# A minibinder against a glutaredoxin-like protein from Lichtheimia

The binder covers a surface of the Lichtheimia glutaredoxin-like protein formed by loops and adjoining helix ends, where aromatic and aliphatic side chains lie among charged ones. All structures and binding effects described here are predicted by computation, and none has been measured.

Target sequence: MASRAITLTLFSSSTCSLCTTAKDAILKVQKHYPFQLSVVDIHKPECPKEFADKYIFDIPVVHLNDQFLTQHRVKEDKLLDALKKYAATGVVNKIPS

Starting binder sequence: MSLMEKVYEANKKFVDEAKKEGLSKEEIEIIFQEAFAEIILATEDEEVIELVMEAGKVAKEILKDFDKN

Backbone model:
Amino acid sequence: MASRAITLTLFSSSTCSLCTTAKDAILKVQKHYPFQLSVVDIHKPECPKEFADKYIFDIPVVHLNDQFLTQHRVKEDKLLDALKKYAATGVVNKIPS
Amino acid sequence: MSLMEKVYEANKKFVDEAKKEGLSKEEIEIIFQEAFAEIILATEDEEVIELVMEAGKVAKEILKDFDKN
């Protein structure tokens, strides 16, 4: 069965130490589970204003294929579980903070 | 005064004082972001996390009018 393509988008900022920790967790999961990672700085014009305004006080925020997945922190085991469920069902299961 | 009214007044007081001290909107946003992150990291209590998120929404509303007198 063909796998679903997965892109994770990390909304972040250069001044956000939590975002560095979240990125490291995502990269660790990526070593063992295939997906593309896009890192978006909310202060740069490449970030849609809607998301920059929405997430300014909640970064790090992660989207799975343009759907909200989690915010504030990324736990490796929870991220891996959500990726497996998405691959099996096509449904994004939000991860509680 | 309800809890959310108290949160609004506290955030407004902080923004007013920071503006008086010459901080930019962006500097105030960074302070809020770091303060909220610190509280969220310090707890696993979902009610506290939800309150911080609501305080963030209130802060956004206050800052919409930052450049208006």
């Amino acid at each position: 069965m063909a796998s679903r393509a997965i892109t994770l988008t990390l909304f972040s900022s250069s001044t956000c130490s939590l975002c560095t920790t979240a990125k490291d967790a995502i990269l660790k999961v990526q070593k063992h589970y295939p997906f593309q990672l896009s890192v978006v700085d909310i202060h740069k014009p490449e970030c849609p204003k809607e998301f920059a305004d929405k997430y300014i006080f909640d970064i790090p925020v992660v989207h799975l294929n343009d759907q909200f997945l989690t915010q504030h922190r990324v736990k490796e085991d929870k991220l891996l579980d959500a990726l497996k469920k998405y691959a099996a069902t096509g449904v994004v299961n939000k991860i509680p903070s | 005064m309800s809890l959310m009214e108290k949160v609004y007044e506290a955030n407004k007081k902080f923004v007013d004082e920071a503006k008086k001290e010459g901080l930019s909107k962006e500097e105030i946003e960074i302070i809020f972001q770091e303060a909220f992150a610190e509280i969220i990291l310090a707890t696993e209590d979902e009610e506290v996390i939800e309150l911080v998120m609501e305080a963030g929404k209130v802060a956004k509303e206050i800052l919409k009018d930052f450049d208006k007198n």

The 69-residue binder begins with its second helix against target Leu18, Phe57, Ile59, His72 and Arg73, and its third against target Lys54, Phe57 and His72. Each mutant is made from the best design so far and compared with it, and every change is in the binder.

## Gln33Phe

Gln33Phe is predicted to weaken binding greatly. The glutamine, in helix 2, rests against target Ile59, whereas the mutant cannot be placed reliably on the target. A rigid ring may fit poorly where a flexible, polar side chain sat, and Gln33 stays.

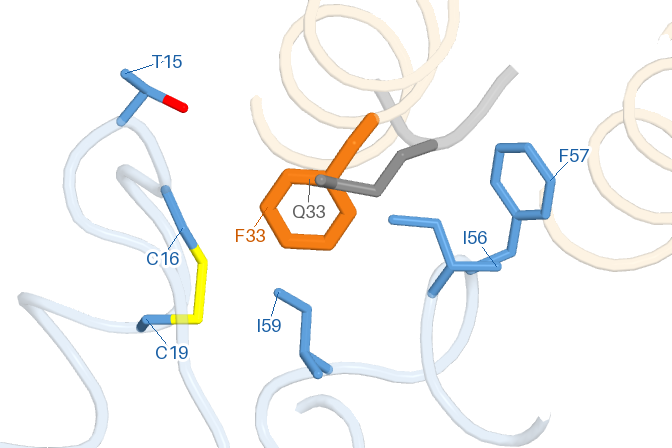
Gln33Phe near target Ile56, Phe57 and Ile59, with the old side chain in gray, the new one in orange and target residues in blue. These views use one predicted model apiece and draw its polar contacts as dashes; the text counts only contacts that most of the models share.

## Glu34Gln, Phe36Trp, Lys60Leu and Leu63Thr

With Glu34Gln, Phe36Trp, Lys60Leu and Leu63Thr, computed binding goes down sharply. Beforehand, binder Phe36 and Lys60 lie against target Phe57, while Glu34 and Leu63 graze target Thr15 and Phe57, respectively. Leucine cannot reproduce the lysine's hydrogen bond to the backbone of target Lys54, but the mutant's position is uncertain and no single change can be blamed.

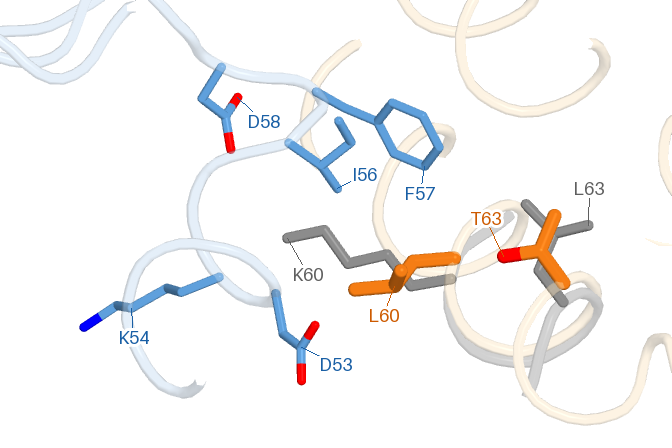
Lys60Leu and Leu63Thr, laid onto the earlier design's pose, near target Lys54, Phe57 and Asp58.

## Met53Tyr

The Met53Tyr mutant is far less likely to bind, by the model. The methionine, in helix 3, contacts target His72, and no dependable arrangement emerges with tyrosine. The site may need a side chain that can bend around the histidine ring.

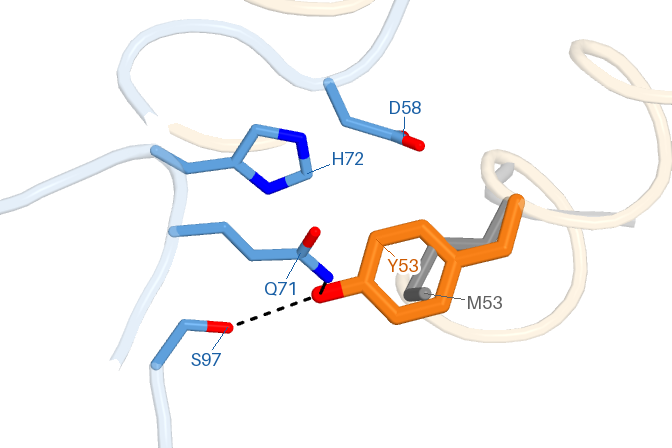
Met53Tyr beside target Asp58, Gln71 and His72.

## Glu34Leu, Ala37Asn, Ile40Phe and Gly56Gln

Together, Glu34Leu, Ala37Asn, Ile40Phe and Gly56Gln are expected to reduce affinity. Binder Ala37 originally meets target Leu18, and Ile40 meets target His72 while forming a backbone hydrogen bond to target Arg73. Binder Glu34 and Gly56 make only marginal contact. The new complex is too uncertain to reveal a cause, and the starting design is retained.

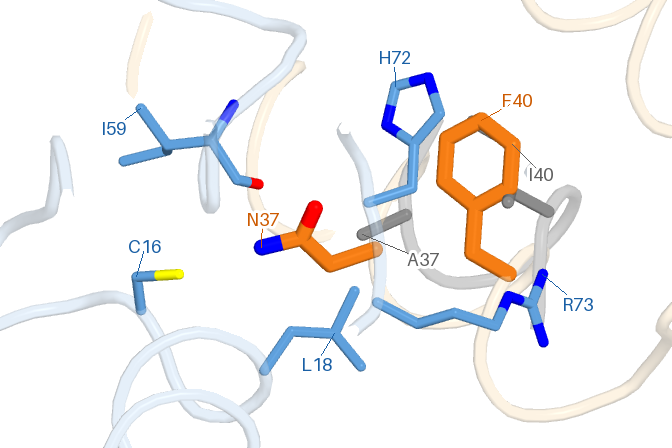
Ile40Phe and Ala37Asn near target Leu18, Ile59, His72 and Arg73.

## Leu41Glu

Leu41Glu is predicted to strengthen binding. This helix 2 position keeps its contact with target Leu18 and gains a backbone hydrogen bond to target Arg73. Glutamate plausibly suits the site because its methylene groups can lie against the leucine while its charge complements the nearby arginine. The change is carried forward.

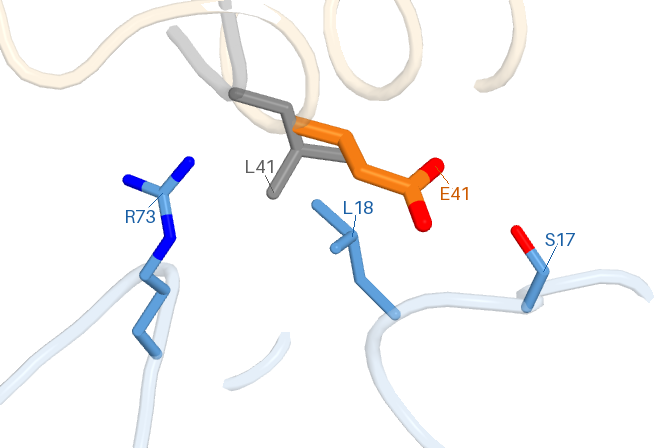
Leu41Glu beside target Ser17, Leu18 and Arg73.

## Ala37Leu

With Ala37Leu, computed binding goes up sharply. The alanine in helix 2 touches target Leu18, whereas the leucine reaches target Ile59, probably filling hydrophobic space that a methyl group leaves open. Its neighbours adjust: binder Gln33 leaves target Ile59 to contact Ile56 and hydrogen-bond to His43, and binder Glu29 shifts from target Phe57 to Ile56. Leu37 joins Glu41 in the best design so far.

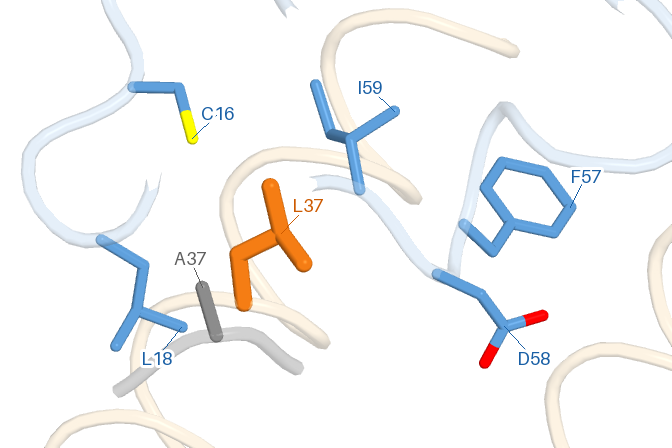
Ala37Leu among target Cys16, Leu18 and Ile59.

## Gln33Trp, Glu44Gln, Glu46His and Met53His

The mutant combining Gln33Trp, Glu44Gln, Glu46His and Met53His is far inferior by the score. It gives up the glutamine that hydrogen-bonds to target His43 and the Ile56 backbone, the loop glutamate that forms a salt bridge with target Arg73, and the methionine against target His72. Binder Glu46 only brushes target Ser97. Several of these losses could matter, and the mutant has no well-defined placement.

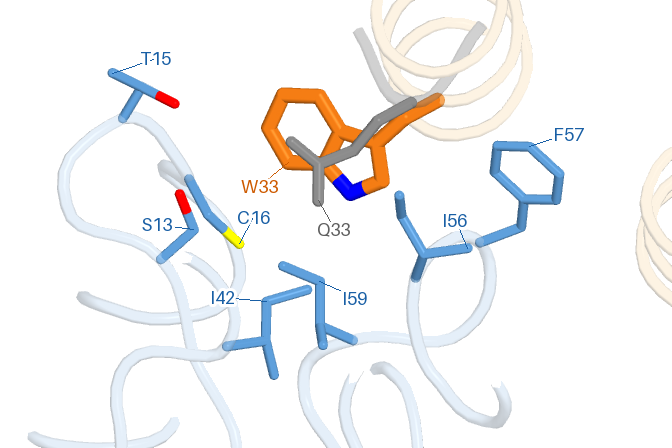
Gln33Trp near target Ile56, Phe57 and Ile59.

## Ala59Arg

Ala59Arg is expected to reduce affinity substantially. Either residue at this helix 3 position contacts target Phe57. Binder Phe36 even gains contacts with target Asp58 and His72, and binder Lys60 a salt bridge to Asp58, so the contacts do not explain the loss. A long, charged side chain may be costly to accommodate beside the target's ring.

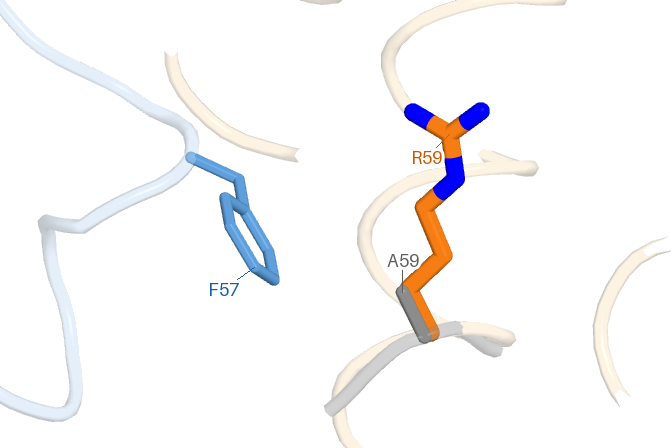
Ala59Arg beside target Phe57.

## Met53Leu

By the model, Met53Leu makes the design much less likely to bind. Leucine preserves the contact with target His72, while binder Lys60 gains a salt bridge to target Asp58 and binder Gln33 loses its packing against target Ile56. These shifts give no clear explanation. As with tyrosine, the replacement may lack the adaptable shape of unbranched methionine, which is kept.

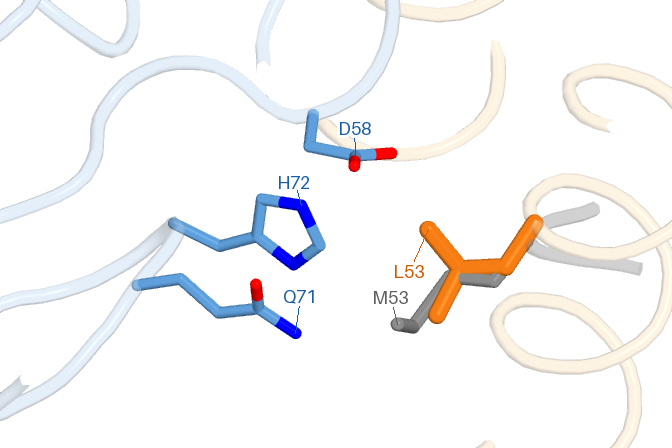
Met53Leu beside target Asp58, Gln71 and His72.

## Ile30Leu, Glu34Gln, Ile40Tyr and Glu46Asp

Together, Ile30Leu, Glu34Gln, Ile40Tyr and Glu46Asp are expected to enhance affinity. Binder Tyr40 gives up the isoleucine's contact with target Leu18, keeps those with His72 and Arg73, and adds a hydrogen bond to target Asp58. The other three residues only skim the target. Elsewhere, binder Gln33 loses packing against target Ile56, and binder Thr43 its backbone hydrogen bond to target Arg73. This mutant alone cannot apportion credit, and all four changes are carried forward.

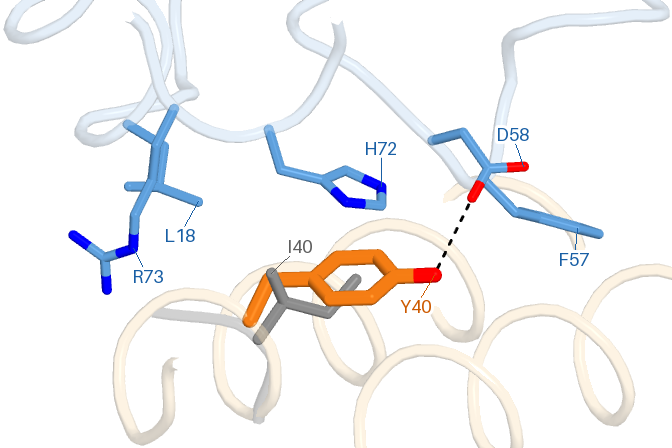
Ile40Tyr among target Leu18, Asp58, His72 and Arg73.

## Phe32Arg, Glu41Gln, Thr43Glu and Ile49His

Combining Phe32Arg, Glu41Gln, Thr43Glu and Ile49His is predicted to weaken binding severely. Beforehand, binder Phe32 lies against target Phe57, and Glu41 engages target Ser17, Leu18 and Arg73, while binder Thr43 and Ile49 are peripheral. Losing an aromatic partner for Phe57 or a negative charge near Arg73 could be responsible, but the modelled complex is too uncertain to tell.

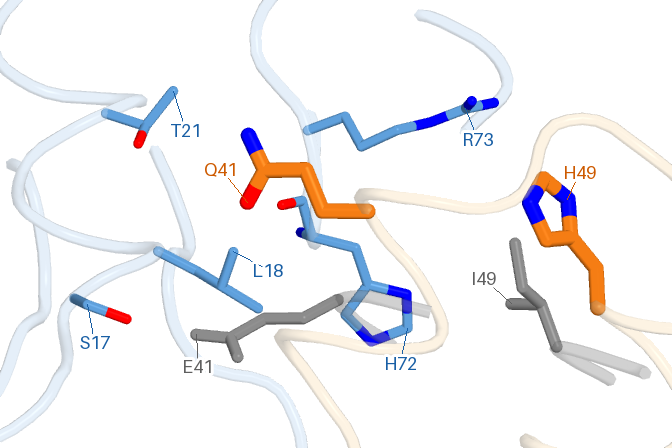
Glu41Gln and Ile49His near target Ser17, Leu18, His72 and Arg73.

## Asp46His

Asp46His leaves computed binding essentially unchanged. The aspartate, early in helix 3, makes glancing contact with target Ser97, and the histidine has no consistent partner. The position seems to contribute little, and Asp46 stays.

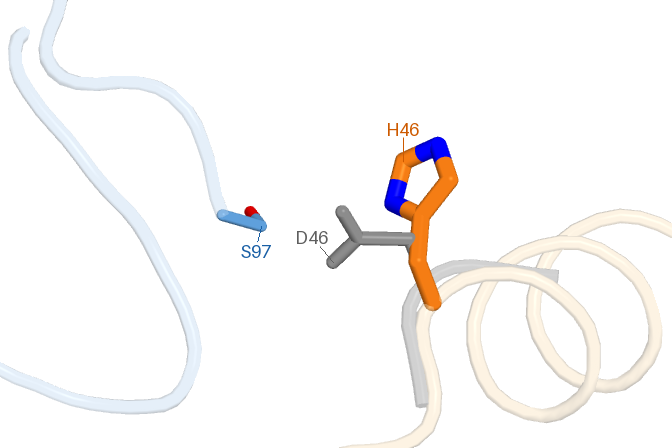
Asp46His near target Ser97.

## Tyr40Ile

The reversion Tyr40Ile is inferior by the score. Isoleucine regains target Leu18 but forfeits the hydrogen bond to target Asp58. Binder Glu44 also loses its contact with target Arg73 and its salt bridge to Lys75, although binder Lys60 now pairs with Asp58. Because the three accompanying changes remain, this comparison isolates a benefit of tyrosine, perhaps from offering a ring to target His72 and a hydroxyl to Asp58. Tyr40 is retained.

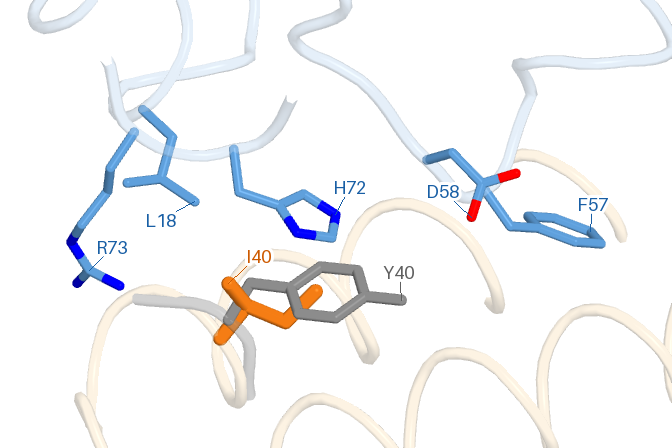
Tyr40Ile among target Leu18, Asp58, His72 and Arg73.

## Lys60Asn

After Lys60Asn, computed binding goes down steeply. Asparagine still touches target Phe57 from helix 3, but the hydrogen bond to the backbone of target Lys54 disappears. Lysine's length probably lets it run along the ring and still reach a backbone carbonyl, which the shorter amide cannot do.

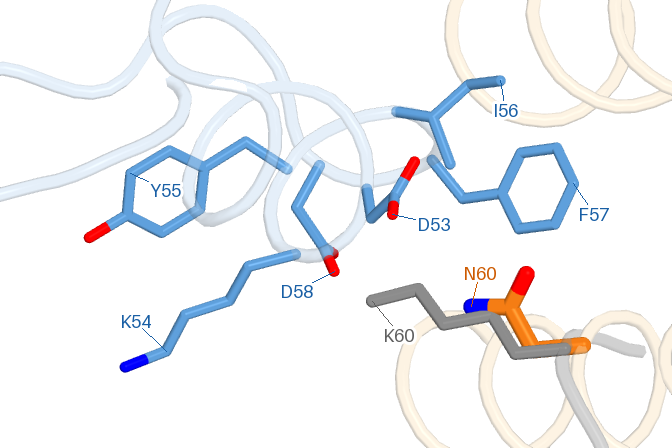
Lys60Asn near target Lys54, Phe57 and Asp58.

## Glu29Asp, Phe32Ala, Phe36Thr and Glu44Tyr

A mutant carrying Glu29Asp, Phe32Ala, Phe36Thr and Glu44Tyr is far less likely to bind, by the model. Both binder phenylalanines that meet target Phe57 are removed, along with the charge that pairs with target Lys75; binder Glu29 has only slight contacts to lose. No trustworthy complex results. Lost aromatic packing is a reasonable explanation, though it is not tested separately.

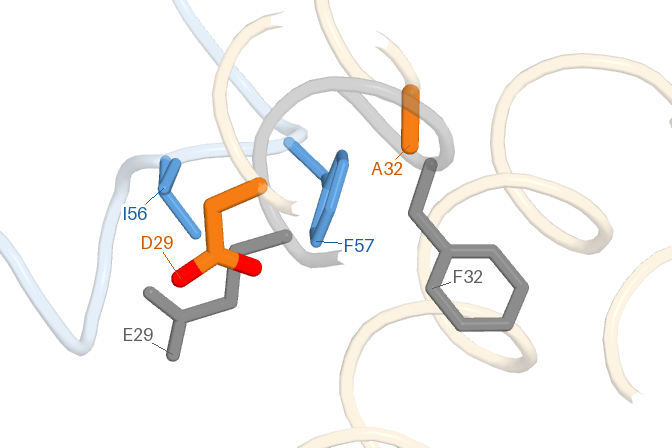
Glu29Asp and Phe32Ala beside target Ile56 and Phe57.

## Ala59Ser

Ala59Ser is expected to leave affinity about the same. Serine contacts target Phe57 as alanine does. Set beside the arginine mutant, this suggests that the position tolerates some polarity provided the side chain stays small. The best design so far keeps alanine.

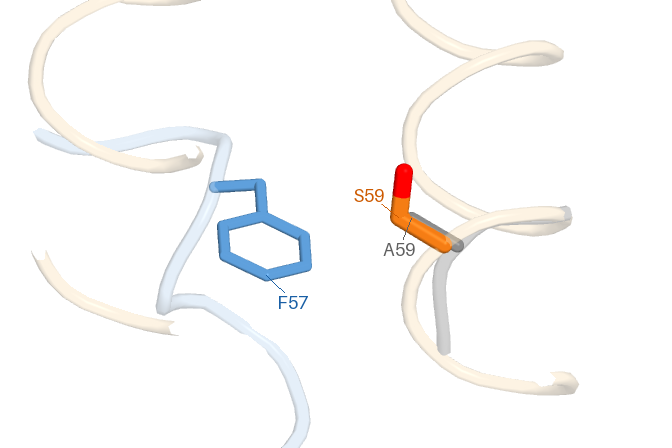
Ala59Ser beside target Phe57.

## Gln33His

By the score, Gln33His is markedly inferior. Histidine keeps the hydrogen bonds to target His43 and the Ile56 backbone and the contact with Phe57. It adds a hydrogen bond to target Ser13 and packing against His43 and Ile59, so the contacts do not account for the result. In line with the phenylalanine and tryptophan mutants, a ring may be ill suited to this site.

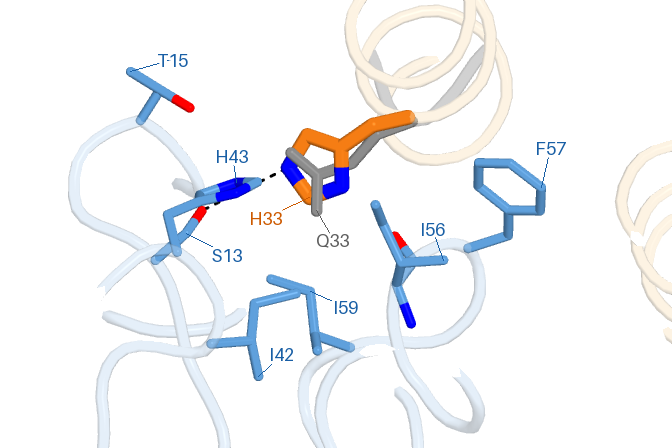
Gln33His among target Ser13, His43, Ile56, Phe57 and Ile59.

## Thr43Ala

Thr43Ala is predicted to weaken binding. The threonine, in a binder loop, scarcely reaches target Arg73, whereas alanine forms a backbone hydrogen bond to it. Binder Lys60 and Leu63 also gain interactions with target Asp58 and Phe57, respectively. However, neighbouring binder Glu44 loses its hold on target Arg73 and Lys75, suggesting that threonine helps to position the loop. The change is not adopted.

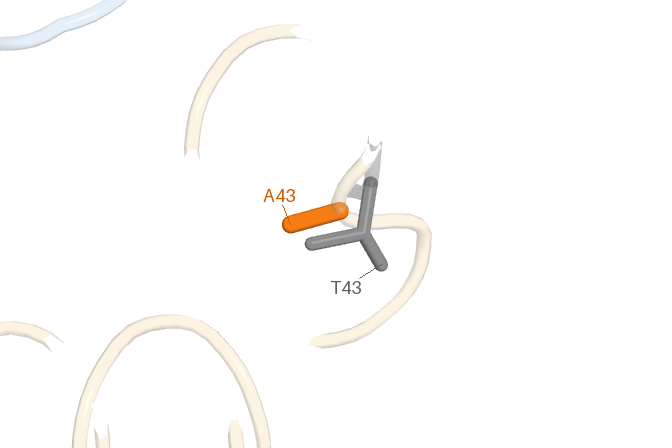
Thr43Ala, with no target residue close enough to be drawn.

## The final design and what the target favors

The best design overall carries Ile30Leu, Glu34Gln, Ala37Leu, Ile40Tyr, Leu41Glu and Glu46Asp. It is far superior to the starting design by the score, and its interface is predicted with confidence.

Final binder sequence: MSLMEKVYEANKKFVDEAKKEGLSKEEIELIFQQAFLEIYEATEDDEVIELVMEAGKVAKEILKDFDKN

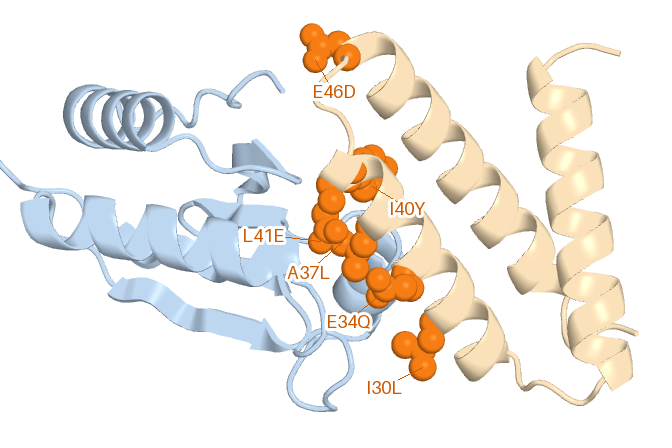
The whole final complex, with the target in pale blue, the binder in pale orange and the side chains that differ from the start as orange spheres.

The predictions favor a binder that surrounds target Phe57. This means a small residue at binder position 59, a lysine at 60 that also reaches the target backbone, and probably phenylalanines at 32 and 36, although these are changed only in combinations. Nearby, the preferred binder residues are glutamine at 33, hydrogen-bonded to target His43 and the Ile56 backbone, and leucine at 37, against target Cys16 and Ile59.

Across the rest of the site, the predictions favor binder Tyr40 spanning target Asp58 and His72, and a flexible Met53 against target Gln71 and His72. Acidic side chains appear to suit the basic edge, with binder Glu41 beside target Ser17, Leu18 and Arg73, and binder Glu44, perhaps supported by Thr43, paired with target Lys75.

They argue against rings at binder position 33, leucine or tyrosine at 53, arginine at 59 and a shorter side chain at 60. Extra contacts alone are a poor guide: the salt bridge from binder Lys60 to target Asp58 appears repeatedly in mutants whose predicted binding is weaker.